# Mutating a minibinder against a Micromonospora endonuclease domain-containing protein

The target is an endonuclease domain-containing protein from Micromonospora, possibly represented by a single domain. The binder is a helical protein of 75 residues.

Target: MWLDPIRAVTIVDTMLGQGLIDHDTLAEMAARNADRFGARRARWVFGLADGGAQSPPESQLRVRLVLGGLPRPAVQYPVRLPNRIVLHPDLAWPEYRVAVEYDGQWHADAEQLHRDRRRLNLLVGAGWLVLHVTSRRLHVEFPAVLREVRAALVARGWRR

Starting binder: MTREEFLEKAIKFYKEQREEDGEDFDKFDLGEVLFYFFLYIAENPELSDKYDAEELAKIFKEFAKEVKKEFRRER

The two are predicted to dock like this:
């Protein structure tokens, strides 16, 4: 496989999310083509793919974190809270209660900002460490993001 | 290059590679179609690098649709 792994997973995530393919399609493709050129990388890409990603930057963030040596996070993991509240952080490691949120754009609406702040407070109150990653940090400052997320996981008991 | 021209080249590539590989398919196989679509993208970065993931997904949708028509037409 000649395609950049970040781009490849992002494309597959998009196809999965749009219902153009499913994980059975990916498994069938991988099984039928195991001996073909690039099959090992294709299998890695399809194994990491997740149709739950809600935008390309979320896919890119996930893939970059895994390429950086971190364990695979859950995508849109349902954090169940009291009073039937369920929150879905973009990326989560539930066994460590670490979450990563991608913040792609400024909120122009005061009500949206209020809801976002309340969401964060609920996660923190439930014992989650929540890291926010802006577009700039994802694309320009990712080494620092990786170090911060690694430090959060290690602080919560992850051993490399 | 337009999306239509890219799609036409991708379909041509699919047909040529199937014949080279000696594949004889009685039935539409989306996993095979996906494999050849990714092979085309990987072999032709000068053509495919112009498109983002959402654009390539749309192109794949049309690609699969056109390939599926080929099996119906031949049967």
């Amino acid at each position: 496989m000649w395609l950049d792994p970040i781009r490849a997973v992002t494309i597959v995530d998009t196809m999965l999310g749009q219902g153009l393919i499913d994980h059975d399609t990916l498994a069938e493709m991988a099984a039928r083509n195991a001996d073909r050129f690039g099959a090992r990388r294709a299998r890695w890409v399809f194994g990491l793919a997740d149709g739950g990603a809600q935008s390309p930057p979320e896919s890119q963030l996930r893939v970059r974190l895994v390429l950086g040596g971190l364990p695979r996070p859950a995508v849109q993991y349902p954090v169940r809270l009291p009073n039937r509240i369920v929150l879905h952080p973009d990326l989560a490691w539930p066994e460590y209660r670490v979450a990563v949120e991608y913040d792609g754009q400024w909120h122009a609406d005061a009500e949206q900002l209020h809801r976002d702040r309340r969401r964060l407070n609920l996660l923190v109150g439930a014992g989650w460490l929540v890291l926010h990653v802006t577009s700039r940090r994802l694309h320009v400052e990712f080494p620092a993001v990786l170090r911060e997320v690694r430090a959060a996981l290690v602080a919560r008991g992850w051993r490399r | 290059m337009t999306r239509e021209e890219f799609l036409e080249k991708a379909i041509k590539f699919y047909k040529e590679q199937r014949e080279e590989d000696g594949e004889d398919f009685d039935k539409f196989d989306l996993g095979e179609v996906l494999f050849y679509f990714f092979l085309y993208i990987a072999e032709n970065p000068e053509l495919s690098d112009k498109y983002d993931a959402e654009e390539l997904a749309k192109i794949f949708k049309e690609f699969a649709k056109e390939v599926k028509k080929e099996f119906r037409r031949e049967r």

The site is largely helical. Its hydrophobic residues include the target's Trp2, Leu3, Ile11, Val12, Met15, Leu20, Ile21 and Met29, accompanied by the charged Arg7, Arg32 and Arg36. The binder lays its second and fourth helices against the hydrophobic surface and meets the three arginines with acidic side chains.

All structures here are computed, and every outcome rests on a prediction rather than a measured affinity. Each mutant is made from, and compared with, the best design so far.

## Mutant 1: E43Q

The binder's Glu43, in helix 2, has no steady contact with the target. By the model's reckoning, the E43Q mutant is a stronger binder than the starting design.

Gln43 only grazes the target's Met1, Trp2 and Phe37, while elsewhere the binder's Gln17 gains a hydrogen bond to target Arg36. A neutral amide may be easier than a carboxylate to place beside nonpolar residues. E43Q is carried forward.

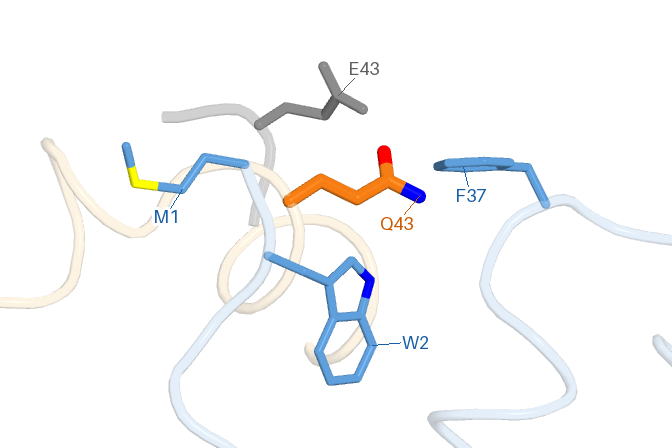
E43Q beside target Met1, Trp2 and Phe37, with the old side chain gray, the new one orange and target residues blue, as in every close-up. Dashes in these pictures mark polar contacts in a single prediction; some don't hold up in repeat predictions, and the text doesn't count them.

## Mutant 2: F35L/Y51W/A53S

Binder Phe35, in helix 2, packs against target Met29, Asn33 and Phe46. The binder's loop residue Tyr51 makes a backbone hydrogen bond to target Arg7, and its Ala53, in helix 4, rests on target Ile11 and Thr14. Predicted binding of this mutant is on par with that of the best design so far.

Leu35 trades the target's Phe46 for its Phe37, Trp51 keeps the backbone bond, and Ser53 adds a hydrogen bond to target Thr14. The mutations may be individually harmless or may cancel out, and none is kept.

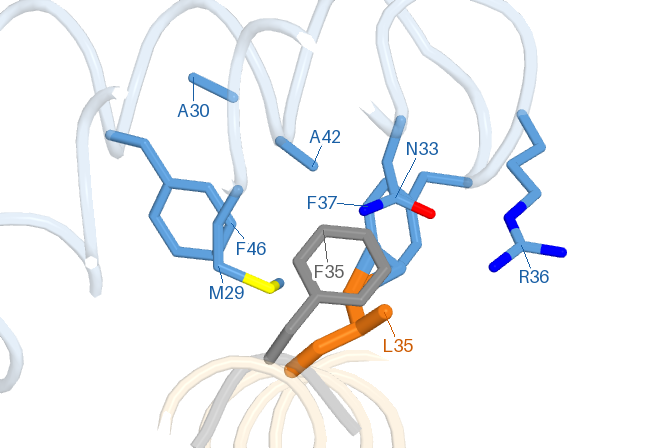
F35L with target Met29, Ala30, Asn33, Arg36, Phe37, Ala42 and Phe46.

## Mutant 3: F60L

Binder Phe60, in helix 4, lies against target Leu20. With F60L, the binder likely ranks below the best design so far.

Leu60 touches both Met15 and Leu20 of the target, but the binder's Leu34 loses target Met15 and Leu26. Perhaps the larger ring supports the packing of its neighbors. Phe60 stays.

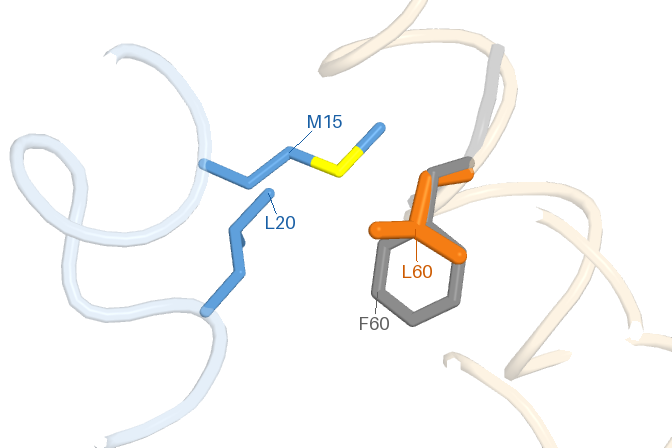
F60L with target Met15 and Leu20.

## Mutant 4: L30I/L39V/F60L

In binder helix 2, Leu30 brushes target Leu20 and Ile21, and Leu39 packs against target Arg36. Binder Phe60 contacts target Leu20. With all three mutated, predicted affinity falls far below that of the best design so far.

No reliable bound structure emerges, so there are no contacts to interpret. F60L is already unfavorable alone, and two β-branched residues could additionally strain helix 2, but their shares cannot be separated. The mutant is discarded.

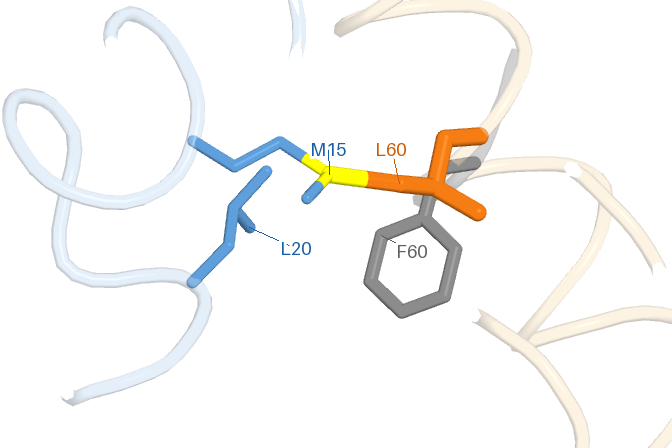
F60L, from the triple mutant, with target Met15 and Leu20.

## Mutant 5: A53E/E54R/K61E

All three positions lie in binder helix 4. Ala53 sits on target Ile11 and Thr14, Glu54 hydrogen-bonds to target Gln18, and Lys61 packs against target Leu20. The probable result is a loss in affinity.

Glu53 gains a salt bridge to target Arg7, and Glu61 still reaches target Leu20. Arg54, however, gives up the hydrogen bond and merely skims the surface around target Thr14 and Pro56. The new salt bridge apparently cannot offset the other changes, and the set is dropped.

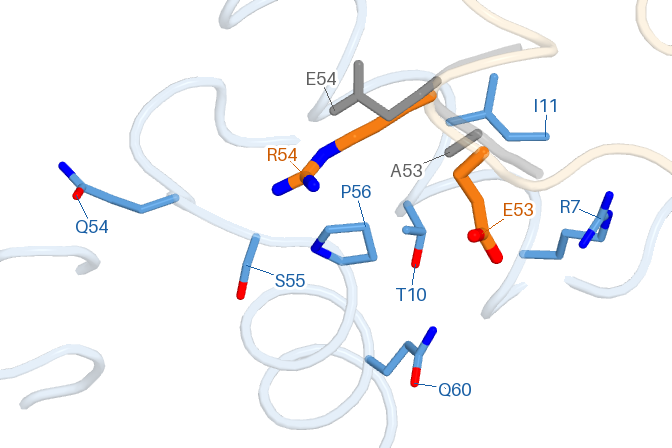
A53E and E54R with target Arg7, Thr10, Ile11, Gln54, Ser55, Pro56 and Gln60.

## Mutant 6: Y36N/F38I/K61Q

Binder Tyr36, in helix 2, packs against and hydrogen-bonds to target Arg36. Nearby, binder Phe38 nestles among target Trp2, Ala8, Val12, Ala42, Val45 and Phe46, while binder Lys61 touches target Leu20. It would seem that these mutations leave affinity much lower.

Asn36 makes no lasting contact, and Ile38 hardly reaches target Leu3 and Val12, although Gln61 retains its partner. Shrinking two aromatic side chains at once probably removes too much packing. None of the three is kept.

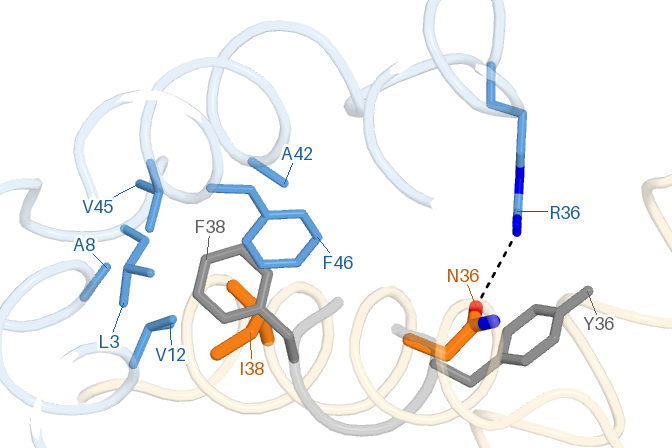
F38I and Y36N with target Leu3, Ala8, Val12, Arg36, Ala42, Val45 and Phe46.

## Mutant 7: S48G

Binder Ser48, in helix 3, makes a backbone hydrogen bond to target Arg7. The model judges S48G a far weaker binder than the best design so far.

Gly48 keeps that bond, so the local contact does not explain the loss. Glycine's flexibility may loosen the helix and disturb the wider interface, where binder Gln17 releases target Arg36 and binder Phe35 leaves target Phe46. Ser48 is retained.

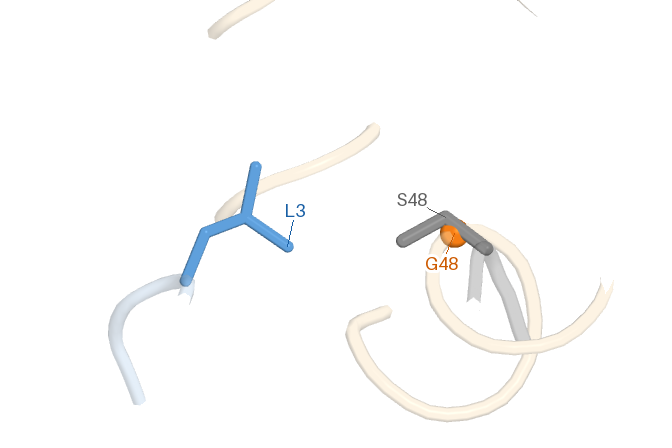
S48G with target Leu3.

## Mutant 8: L30I/A42L/E54Y

Binder Leu30 lightly touches target Leu20 and Ile21. Binder Ala42, in helix 2, packs on target Trp2 and shares a backbone-to-backbone hydrogen bond with target Leu3, and binder Glu54 hydrogen-bonds to target Gln18. Predicted binding of this mutant is stronger than that of the best design so far.

Ile30 remains peripheral. Leu42 preserves alanine's contacts and also reaches target Arg41 and Ala42, while Tyr54 exchanges the hydrogen bond for packing on target Thr14 and Pro56. Binder Tyr36 gains a hydrogen bond to target Asn33. Burying more nonpolar surface is a plausible explanation, although no single mutation can be credited. All three are carried forward with E43Q.

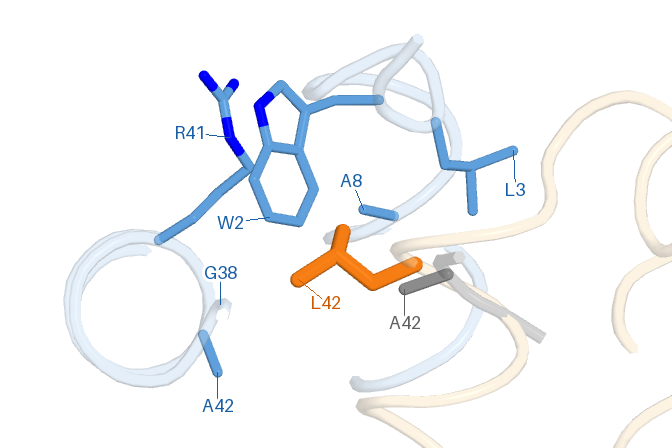
A42L with target Trp2, Leu3, Ala8, Gly38, Arg41 and Ala42.

## Mutant 9: F38I

Binder Phe38 now occupies a pocket lined by target Ala8, Val12, Ala42, Val45 and Phe46. With F38I alone, the binder likely falls behind the best design so far.

Ile38 packs only against target Met15 and Phe46. Being hydrophobic is apparently not enough: the short, branched chain seems unable to fill the space that the ring does. Phe38 stays.

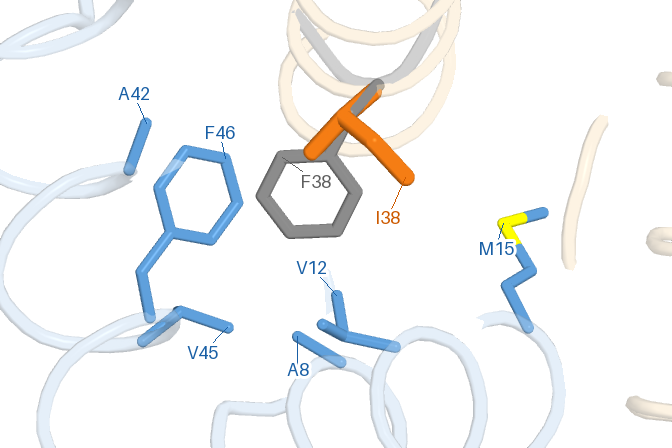
F38I with target Ala8, Val12, Met15, Ala42, Val45 and Phe46.

## Mutant 10: Q43K

In the current design, binder Gln43 packs against target Trp2 and Phe37 and hydrogen-bonds to the latter's backbone. On mutation to lysine, predicted affinity drops sharply.

Lys43 keeps the packing but loses the hydrogen bond, and binder Phe35 and Tyr36 also lose contacts. Since glutamine outperforms both glutamate and lysine, this position seems to prefer an uncharged polar group. Gln43 is retained.

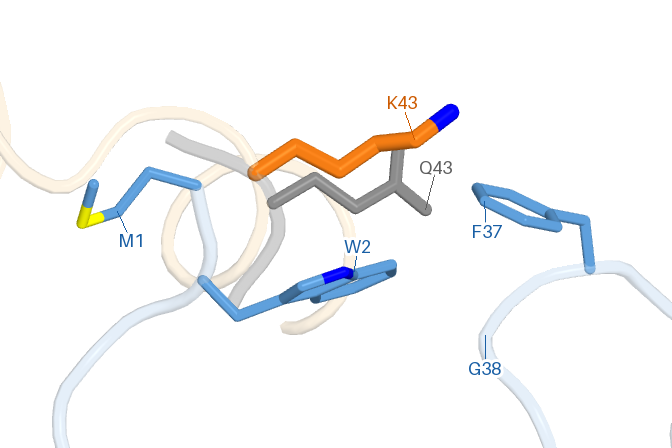
Q43K with target Met1, Trp2, Phe37 and Gly38.

## Mutant 11: Q17E

Binder Gln17, in helix 1, hydrogen-bonds to target Arg36. Q17E probably makes no real difference to affinity.

Glu17 turns the hydrogen bond into a salt bridge. The binder's Glu20 and Asp21 already pair with this arginine, so another negative charge may add little. The mutation is not adopted.

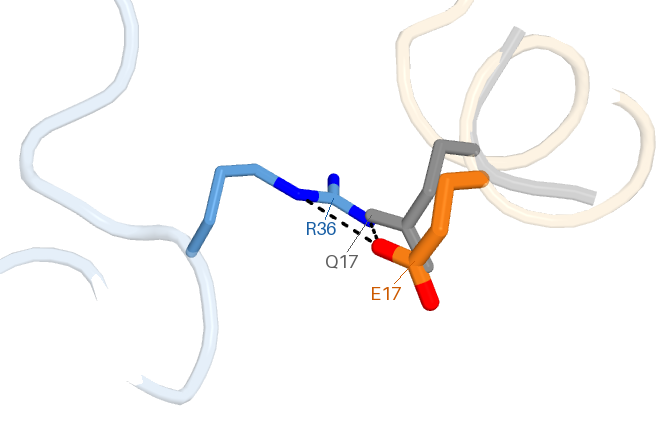
Q17E with target Arg36.

## Mutant 12: Q17E/S48A/K61R

Binder Gln17 bonds to target Arg36, binder Ser48 makes its backbone bond to target Arg7, and binder Lys61 lies on target Leu20. These mutations would seem to leave affinity where it was.

Glu17 forms the salt bridge plus a backbone hydrogen bond, Ala48 keeps the bond to target Arg7, and Arg61 adds one to target Gln18. Alanine is tolerated at position 48 in this combination, which suggests that glycine's cost comes from flexibility rather than the missing hydroxyl. The best design so far is unchanged.

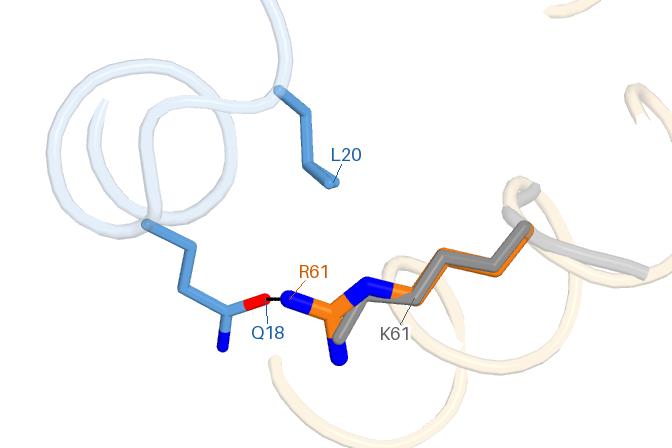
K61R with target Gln18 and Leu20.

## Mutant 13: L42K

Binder Leu42 packs against target Trp2, Arg41 and Ala42, and its backbone bonds to that of target Leu3. By the model's estimate, L42K is a much weaker binder than the best design so far.

The binder shifts on the target, and Lys42 holds only target Trp2, without the backbone bond. A positive charge is probably hard to accommodate in a mostly nonpolar niche next to target Arg41. Leu42 stays.

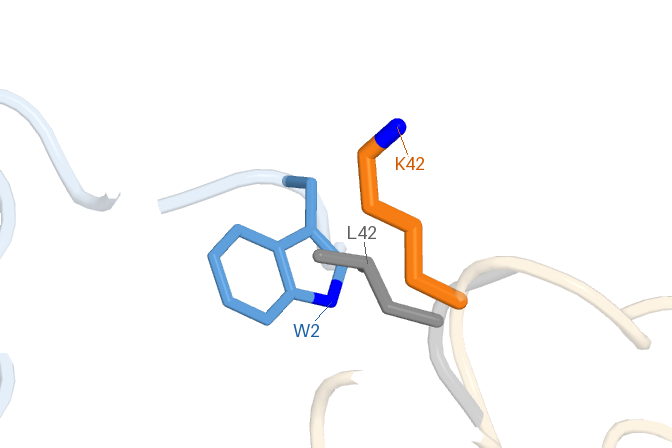
L42K with target Trp2, the old binder superimposed on the new pose.

## Mutant 14: K61R

Binder Lys61 rests against target Leu20. With K61R alone, computed binding is level with that of the best design so far.

Arg61 keeps this packing and hydrogen-bonds to target Gln18, while binder Gln17 loses its bond to target Arg36. A polar contact at the edge of an interface competes with water and may be worth little. Lys61 is retained.

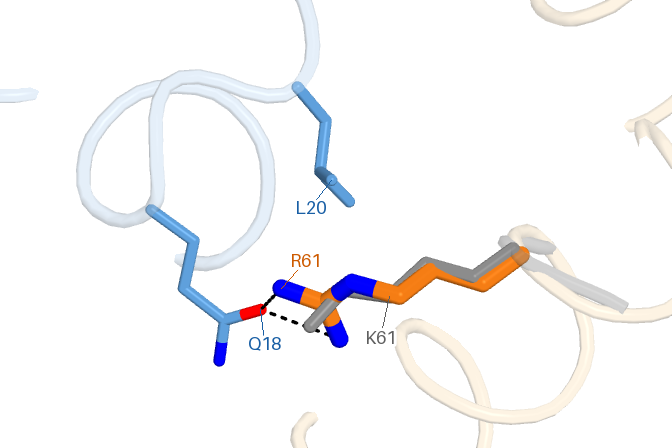
K61R as a single mutation, with target Gln18 and Leu20.

## Mutant 15: E20K/I30V/F38I

Binder Glu20, in helix 1, forms a salt bridge with target Arg36. Binder Ile30 grazes target Leu20 and Ile21, and binder Phe38 fills its hydrophobic pocket. With these mutations, the binder likely ranks below the best design so far.

Lys20 has no stable partner, Val30 just brushes target Ile21, and Ile38 contacts target Val12, Met15 and Phe46 but misses the rest of the pocket. F38I alone causes a comparable predicted loss, so the cost of the charge reversal is unclear. The set is dropped.

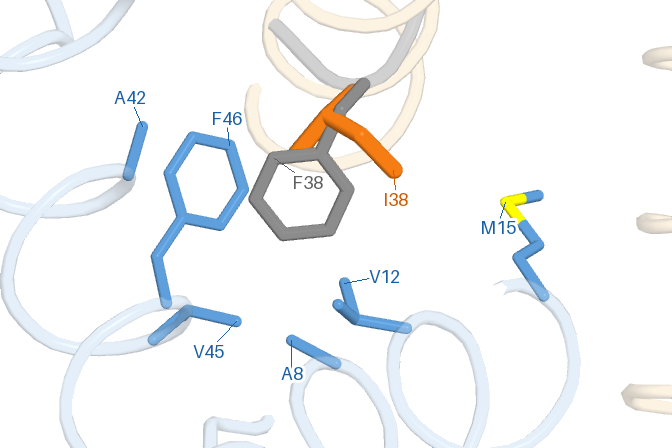
F38I, from the triple mutant, with target Ala8, Val12, Met15, Ala42, Val45 and Phe46.

## Mutant 16: D49K/Y51F/A53P

Binder Asp49, in helix 3, forms a salt bridge with target Arg7, to which binder Tyr51 makes a backbone bond. Binder Ala53 packs on target Thr10, Ile11 and Thr14. For this mutant, predicted affinity roughly matches that of the best design so far.

Lys49 scarcely touches the arginine, and binder Ser48 loses its bond to it. Phe51 keeps its backbone bond, while Pro53 extends the packing to target Pro56. Either the lost contacts matter little or the added packing compensates. These mutations are not adopted.

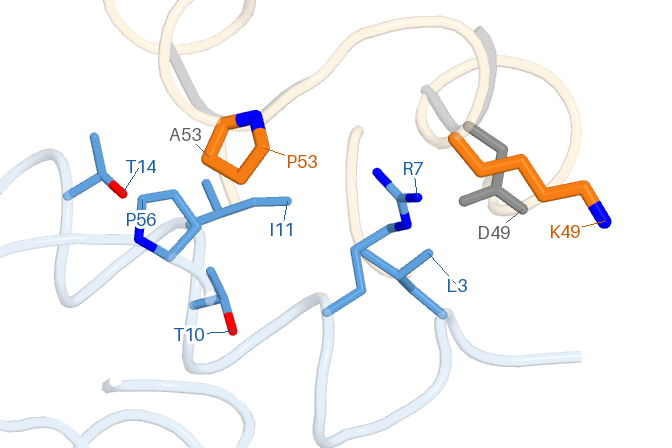
A53P and D49K with target Leu3, Arg7, Thr10, Ile11, Thr14 and Pro56.

## The final design

The best design overall is mutant 8, which carries L30I/A42L/E43Q/E54Y. It is predicted to bind far better than the starting design, and its interface is modelled with confidence.

Final binder: MTREEFLEKAIKFYKEQREEDGEDFDKFDIGEVLFYFFLYILQNPELSDKYDAYELAKIFKEFAKEVKKEFRRER

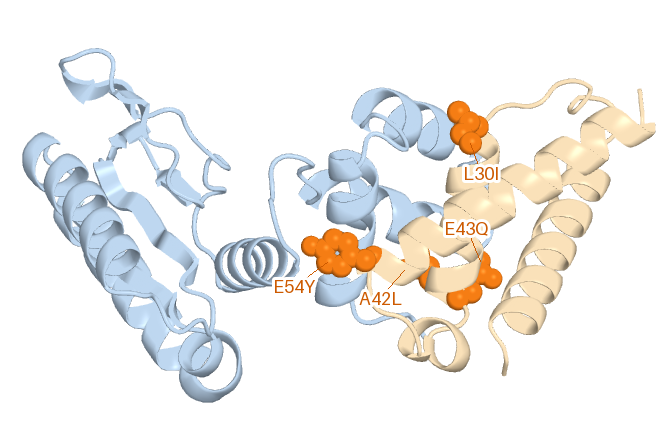
The final complex, with the target pale blue, the binder pale orange and the side chains that differ from the start as orange spheres.

## What this target wants from a binder

The predictions favor a hydrophobic face on binder helix 2. Position 38 does best with an aromatic ring in the pocket around target Val12, Val45 and Phe46. Position 42 suits a nonpolar residue such as leucine beside target Trp2, and position 43 a neutral amide that can bond to the backbone of target Phe37. Binder Leu34, Phe35, Tyr36 and Leu39 extend this face across target Met15, Met29, Asn33 and Arg36.

On binder helix 4, the predictions favor phenylalanine at position 60, against target Leu20. Tyrosine at position 54, over target Thr14 and Pro56, belongs to the best combination but is not tested alone. Acidic binder residues complement target Arg7, Arg32 and Arg36, although extra polar contacts from binder positions 17 and 61 bring no predicted gain.

The changes to avoid, according to the predictions, are smaller aliphatic residues in place of binder Phe38 or Phe60, lysine at position 42, a charge at position 43, and glycine at position 48.